# Fitting a nanobody to a polymerase beta nucleotidyltransferase domain

The surface this nanobody covers is made of two helical stretches and an adjoining loop. Charged side chains are plentiful here, interspersed with a few oily ones, including two phenylalanines. It belongs to a polymerase beta nucleotidyltransferase domain-containing protein from Desulfurobacteriaceae.

Target sequence: MPLDLSIDREKEERFLEELRRIVLDLLNGKDCKVFLFGSRARGDYRRSSDADIAVEGLSEEEFKRFKRSLDELVEESFIPFTVDVVDLSRASDSLKEVVLKEGIEWK

Starting nanobody: QVQLQESGGGLVQAGGSLRLSCAASGRGVTILEAAWFRQTPGKEREFVAAIFFYIDFTLYADSVKGRLTISRGNAKNTVSLQMNVLKPDDTAVYYCAALLLSDGEYGLYWGQGTQVTVSS

Co-folded model of the target and the binder:
Amino acid sequence: MPLDLSIDREKEERFLEELRRIVLDLLNGKDCKVFLFGSRARGDYRRSSDADIAVEGLSEEEFKRFKRSLDELVEESFIPFTVDVVDLSRASDSLKEVVLKEGIEWK
Amino acid sequence: QVQLQESGGGLVQAGGSLRLSCAASGRGVTILEAAWFRQTPGKEREFVAAIFFYIDFTLYADSVKGRLTISRGNAKNTVSLQMNVLKPDDTAVYYCAALLLSDGEYGLYWGQGTQVTVSS
Repeated sequence: MPLDLSIDREKEERFLEELRRIVLDLLNGKDCKVFLFGSRARGDYRRSSDADIAVEGLSEEEFKRFKRSLDELVEESFIPFTVDVVDLSRASDSLKEVVLKEGIEWK
Repeated sequence: QVQLQESGGGLVQAGGSLRLSCAASGRGVTILEAAWFRQTPGKEREFVAAIFFYIDFTLYADSVKGRLTISRGNAKNTVSLQMNVLKPDDTAVYYCAALLLSDGEYGLYWGQGTQVTVSS
């Protein structure tokens, strides 16, 4: 059952902060960097927009485990948006440039 | 070993109050998000209220705003639903659902439900 949300910048930012805390908790004790990027980092998102997360400094196995855990958790969370998680360590140069230009560091 | 248990249901006259509680148990368990749902026979489960513990934020279904309040419970790892000015239409089985962290793993858990009956 979807929550009855209209686009409300305060509510969207609160839900994004909830996501940030979940991500930091899942990566507790890991030596890595985490960035928010994309429309939510720029501030031009729509209500249905994903939250775009980039992670740098995990091994490929660590990243795969983190992505699986986060995807499952977000699907079960009451937060009304989804996430797109990318491995910045193994990303294209163009994606790295996007994150460098607009990314907001979470960790 | 991780469980949610509701309590506080019962029979109450219209206009009365009840306080439901939901307790999470398990080693090292922490509630991250919780919600109350309710269900009457023959109908789908209905969202009532949610609380997001990290950000201390609450949401309510329109049908219950101003009458029902979700909050952290007084006991560790509990969530409460204060129900005031109860109406016969509030009669339902109330379910607690919670996103829990236990031993570094997250999971969504449901209680077994507690019956609330509001008589006229």

Residues are numbered sequentially along each chain, with no antibody numbering scheme. Every structure here is modeled, and every verdict on binding is a prediction from that model rather than a measurement.

At the start, the nanobody's CDR2 loop lies along the target helix running through Lys11, Phe15 and Asp25. CDR1 and a framework residue gather around target Phe78 in the loop, while CDR3 reaches target Leu73 and Glu76 on the other helix. Each candidate is made from, and compared with, the best design so far, called the parent.

## I55N

I55N comes out far behind in the prediction. In the parent, Ile55 of CDR2 rests against target Arg14, Glu17 and Glu18, but with asparagine the model finds no reliable placement for the nanobody. Those three charged residues all have hydrocarbon stems, which plausibly suit isoleucine better than a small polar amide.

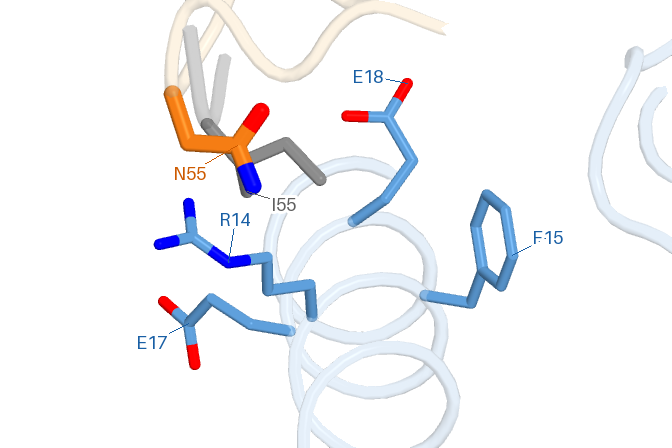
I55N is laid onto the parent's pose, with the old side chain gray, the new one orange and target Arg14, Phe15, Glu17 and Glu18 blue. Here and below, any dashes link polar atoms that lie close in one sampled model; the text follows the consensus of the predictions, so the two can differ.

## E33N/I55N

The calculation strongly disfavors E33N/I55N. Glu33 in CDR1 hydrogen-bonds to target Ser77 and the backbone of Phe78, though it sits near the like charge of target Glu18. Asparagine removes that charge and shortens the reach. No dependable pose emerges, and since I55N does that alone, the effect of E33N remains unknown.

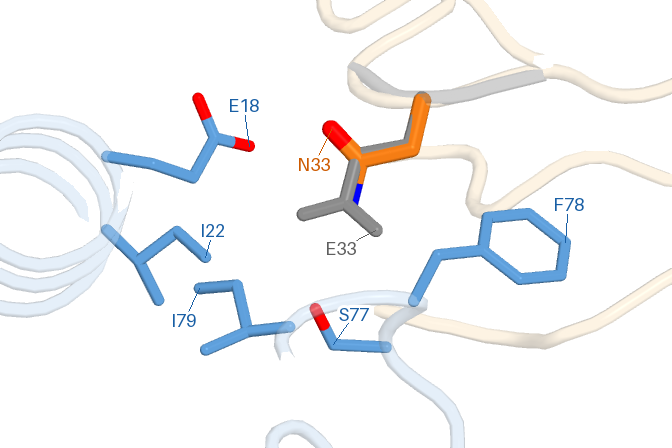
E33N is overlaid on the parent's pose near target Glu18, Ser77 and Phe78.

## I55K

I55K also falls far behind in the prediction. Lysine might seem a natural partner for target Glu17 and Glu18, but the isoleucine it replaces touches positive Arg14 too. The new pose is too uncertain to interpret. Together with the asparagine result, this suggests that the site values isoleucine's compact nonpolar shape.

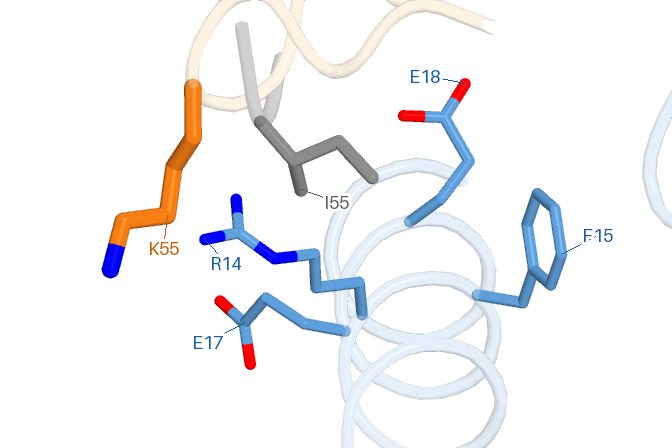
I55K is placed on the parent's pose among target Arg14, Glu17 and Glu18.

## Y54R/Y106F

Y54R/Y106F is favored by the calculation and becomes the parent. In CDR2, Tyr54 lies against target Glu18, Arg21 and Ile22 and hydrogen-bonds to Asp25. Arg54 still leans on Arg21, but forms salt bridges with both Glu18 and Asp25.

In CDR3, Phe106 gives up tyrosine's hydrogen bond to target Asp25 while touching Asp25, Leu26 and Leu73. Binder Phe52 also picks up target Ile79. Bridging two acids with one arginine is an appealing explanation, although the two mutations arrive together and must share the credit.

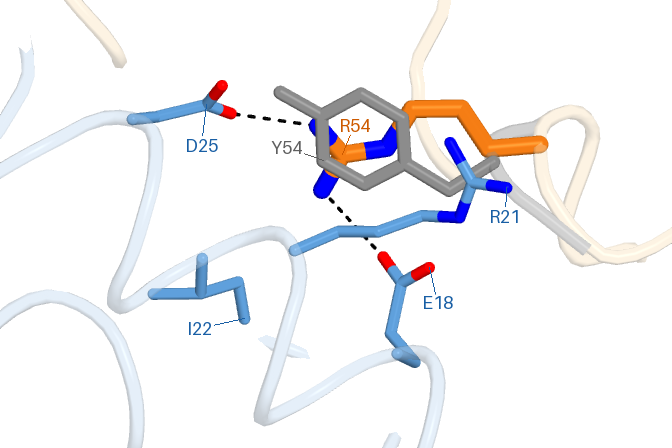
Y54R is shown with target Glu18, Arg21, Ile22 and Asp25.

## A34S/F106Y

A34S/F106Y comes out behind in the prediction. Position 34 in CDR1 only grazes target Phe78 with either side chain. Tyr106 recovers its hydrogen bond to target Asp25 but loses Leu26. Elsewhere, binder Phe52 and Phe57 lose touch with target Glu18 and Arg14, respectively, and binder Arg54 sits close to the like-charged target Arg21. A restored hydrogen bond evidently guarantees nothing, though either mutation could be responsible.

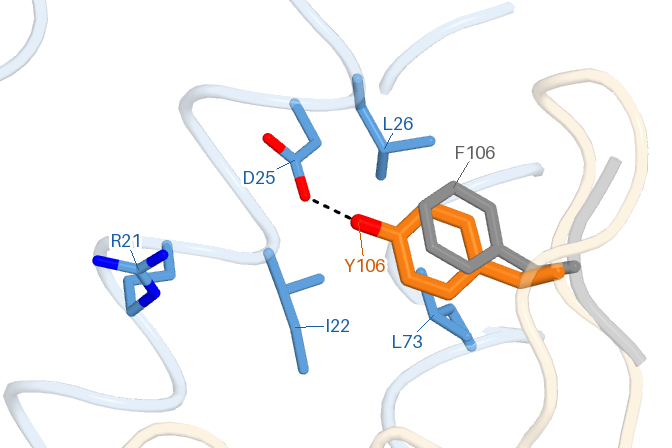
F106Y appears beside target Asp25, Leu26 and Leu73.

## F57Y

With F57Y, the prediction is about level, so the parent stays. Either ring at this CDR2 position lies against target Lys11, Arg14 and Phe15. The added hydroxyl appears to contribute little.

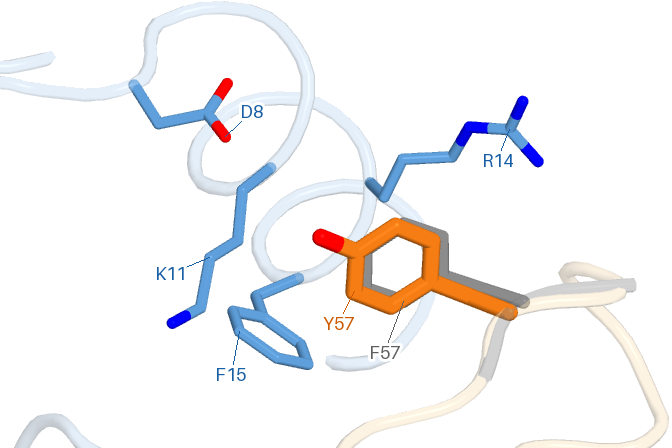
F57Y is shown with target Asp8, Lys11, Arg14 and Phe15.

## F52W

F52W is heavily disfavored by the calculation. Phe52 in CDR2 spans helix and loop, touching target Phe15, Glu18, Phe78 and Ile79, and tryptophan keeps all four partners. Nearby, target Phe15 trades a contact with binder Leu59 for one with Ile55. These small changes do not explain so large a drop, though the bigger ring may fit awkwardly.

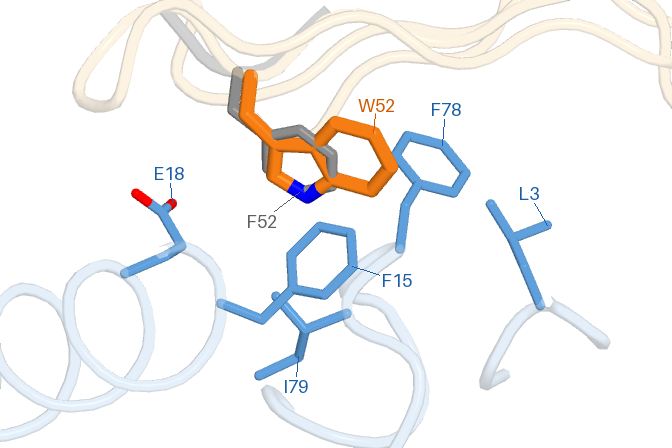
F52W sits among target Phe15, Glu18, Phe78 and Ile79.

## G107Y

The prediction puts G107Y behind the parent. Gly107 in CDR3 just brushes target Glu76. Tyrosine finds no lasting partner, and neighboring Leu108 loses its contact with target Phe78. The ring may disturb the loop while offering nothing in return.

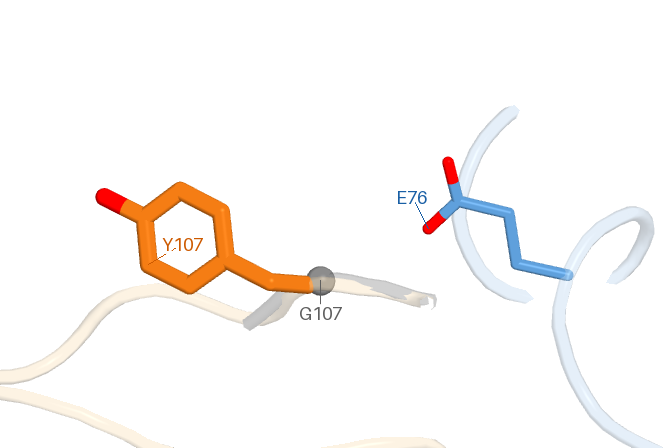
G107Y is drawn with target Glu76.

## F57W

F57W comes out ahead in the prediction and is carried forward. Tryptophan meets the same target residues as phenylalanine: Lys11, Arg14 and Phe15. Its broader face probably covers the two long stems and the aromatic ring more fully. The gain comes despite losses elsewhere, as binder Phe52 leaves target Ile79, binder Phe106 leaves target Asp25, and binder Ile55 drops a backbone hydrogen bond to target Arg14.

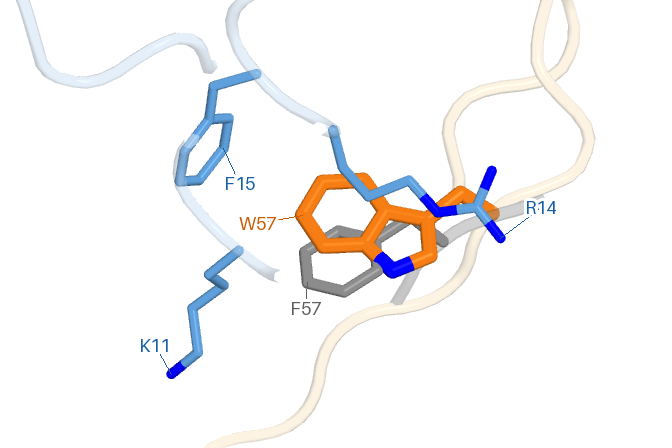
F57W is shown against target Lys11, Arg14 and Phe15.

## F52S/W57F

F52S/W57F lands far behind in the prediction. Serine removes the ring lying between target Phe15 and Phe78, position 57 returns to its smaller ring, and the model cannot settle on a pose. Earlier parents dock with Phe57, so suspicion falls mainly on F52S, though it is not tested alone.

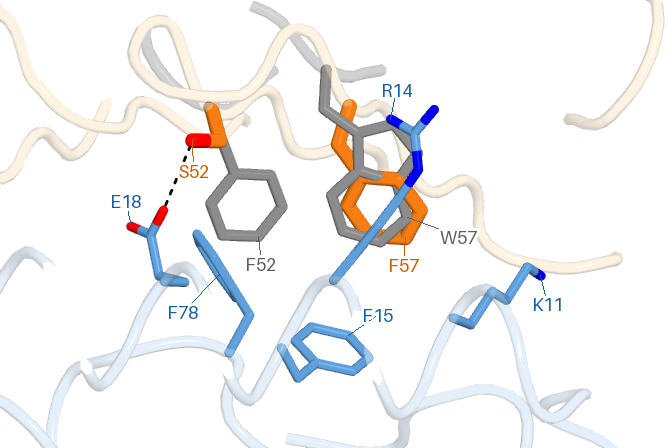
F52S/W57F appears with target Lys11, Arg14, Phe15, Glu18 and Phe78.

## E33Q

The calculation rates E33Q about even with the parent, and it is not kept. Glutamine replaces the like-charge pairing with target Glu18 by a hydrogen bond and retains the bond to the Phe78 backbone. However, it loses the hydrogen bond to target Ser77, so gain and loss may cancel.

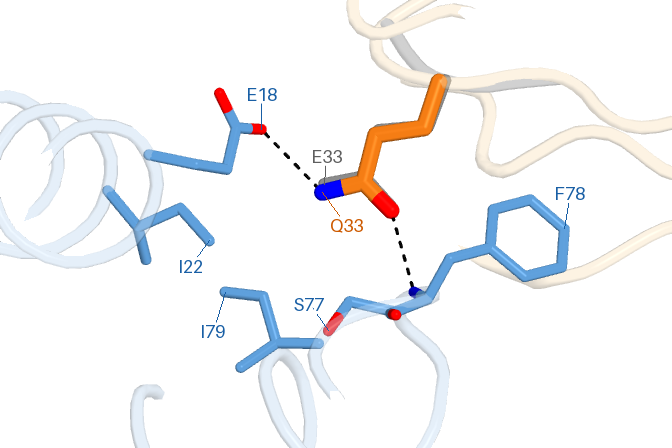
E33Q is drawn near target Glu18, Ser77 and Phe78.

## I55F/W57F

I55F/W57F is disfavored by a wide margin in the calculation. The parent's Ile55 sits against target Glu17 and Glu18, while the candidate has no trustworthy pose. Giving up Trp57 presumably costs something, but the result also hints that being hydrophobic is not enough at position 55, where a flat ring may not fit as a branched chain does.

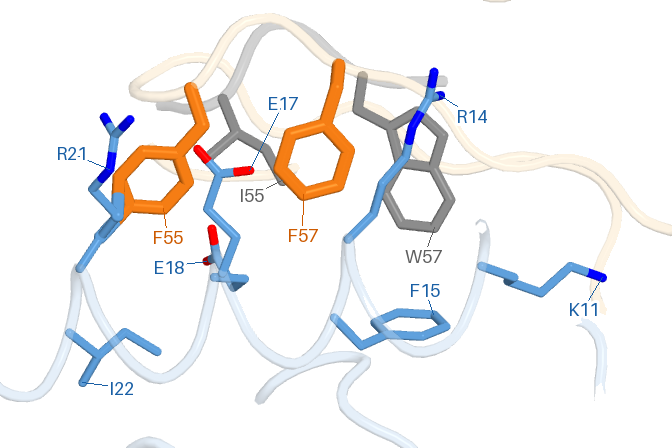
I55F/W57F is shown with target residues including Arg14, Phe15, Glu17 and Glu18.

## F52M

F52M trails far behind in the prediction. Methionine still touches target Phe15, Glu18 and Phe78, but the nanobody shifts. Target Phe78 loses its packing with binder Glu33 and Phe37 and meets Phe47 and Ala50 instead, while binder Ile55 leaves target Glu17. With larger, smaller and more flexible replacements all in disfavored candidates, phenylalanine's particular shape seems to matter here.

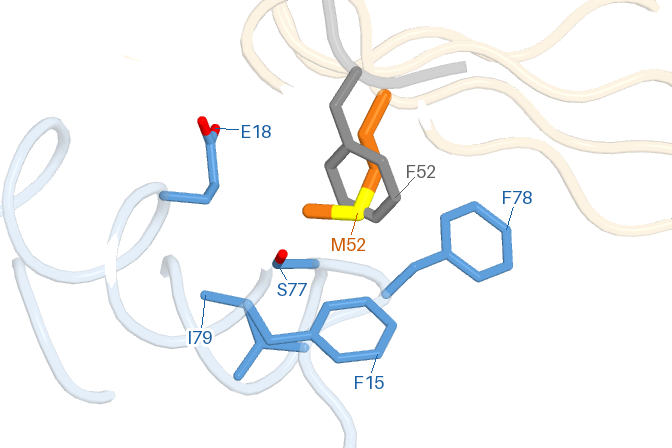
F52M appears among target Phe15, Glu18, Ser77, Phe78 and Ile79.

## F53P

The calculation favors F53P, making it the new parent. Neither residue at this CDR2 position keeps a steady contact with the target, so the effect appears indirect. Binder Ile55 and Asp56 gain backbone hydrogen bonds to target Arg14, and binder Phe106 gains a contact with target Glu72. Proline restricts the backbone and may hold CDR2 in a shape that suits the helix.

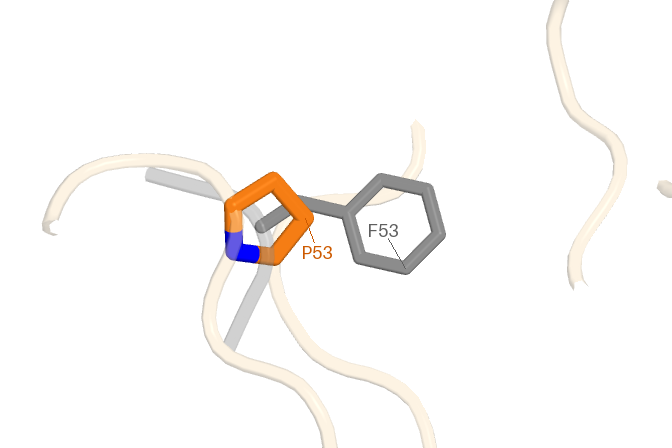
F53P is shown with no target residue near enough to draw.

## W57A

W57A comes out far behind in the prediction. Alanine keeps target Phe15 but no longer reaches Lys11 or Arg14. Among other changes, binder Leu59 loses target Lys11, and binder Ile55 settles against target Arg14 and Phe15 while losing its backbone hydrogen bond. This supports the idea that position 57 needs a broad ring.

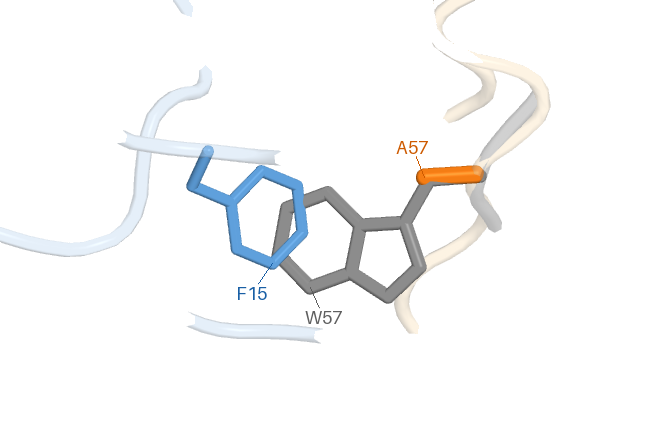
W57A is shown by target Phe15, with the parent laid onto the new pose.

## R54S/E105R

R54S/E105R leaves the prediction essentially unchanged, and the parent stands. Ser54 replaces two salt bridges with a hydrogen bond to target Glu18, and binder Ile55 takes up contact with target Arg21. Position 105 in CDR3 has no stable partner before or after. The salt bridges may matter less than they appear to, or Arg105 may compensate through overall charge.

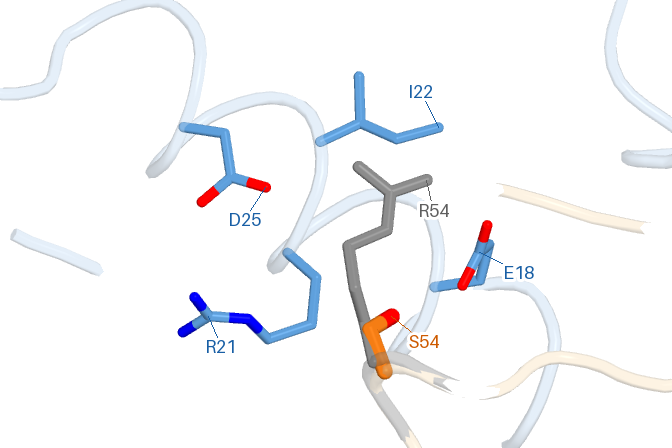
R54S is drawn with target Glu18, Arg21, Ile22 and Asp25.

## G28N

G28N is neither favored nor disfavored by the calculation, and is left aside. This CDR1 position makes no persistent contact as glycine or asparagine, which fits the neutral result.

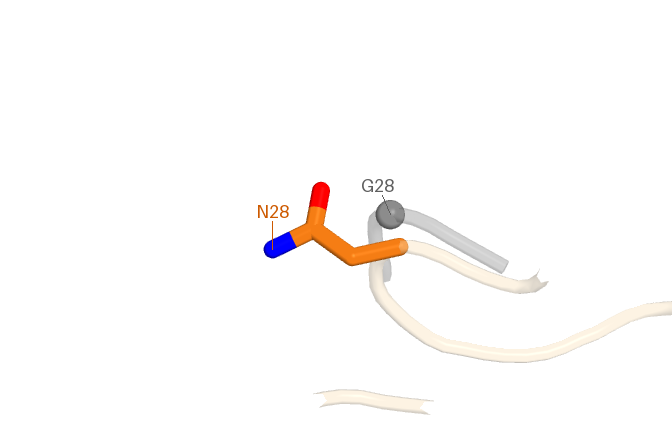
G28N appears without any target residue in drawing range.

## G107R

G107R roughly ties with the parent in the prediction and is not adopted. Like glycine, arginine only skims target Glu76, forming no salt bridge, and binder Phe106 loses target Glu72. Since arginine is tolerated where tyrosine was not, size alone seems not to govern this position.

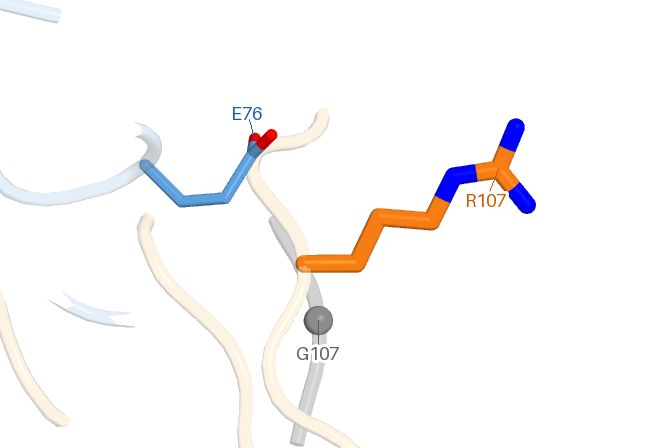
G107R is shown beside target Glu76.

## The final design: F53P/Y54R/F57W/Y106F

The best design is the F53P candidate, which inherits Y54R, Y106F and F57W. It comes out far ahead of the starting nanobody in the prediction, with a confidently modeled interface.

Final sequence: QVQLQESGGGLVQAGGSLRLSCAASGRGVTILEAAWFRQTPGKEREFVAAIFPRIDWTLYADSVKGRLTISRGNAKNTVSLQMNVLKPDDTAVYYCAALLLSDGEFGLYWGQGTQVTVSS

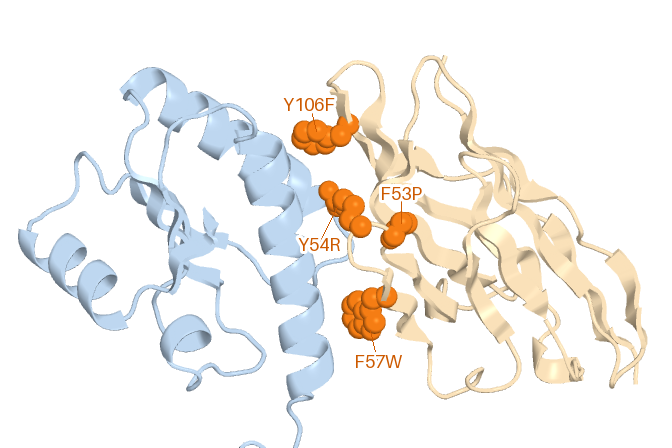
The final complex shows the target in pale blue and the binder in pale orange, with the mutated side chains as orange spheres.

## What this target wants

The predictions favor a CDR2 that fits closely along the first helix. That means phenylalanine at 52, between target Phe15 and Phe78, isoleucine at 55, against target Glu17 and Glu18, and a broad aromatic at 57, preferably tryptophan, over target Lys11, Arg14 and Phe15. Proline at 53 is favored too, perhaps for shaping the loop.

Arginine at 54, facing target Glu18 and Asp25, and phenylalanine at 106, against target Leu73, are favored as a pair, though the arginine may be replaceable. Around target Phe78, the design retains binder Ala35, Phe37 and Leu108, and position 33 accepts glutamate or glutamine as a hydrogen-bonding partner.

The calculations argue against polar or charged replacements at 55, changing the ring at 52, stripping the ring from 57 and putting tyrosine at 107. For all the charge on this surface, predicted binding seems to depend most on well-fitted nonpolar side chains.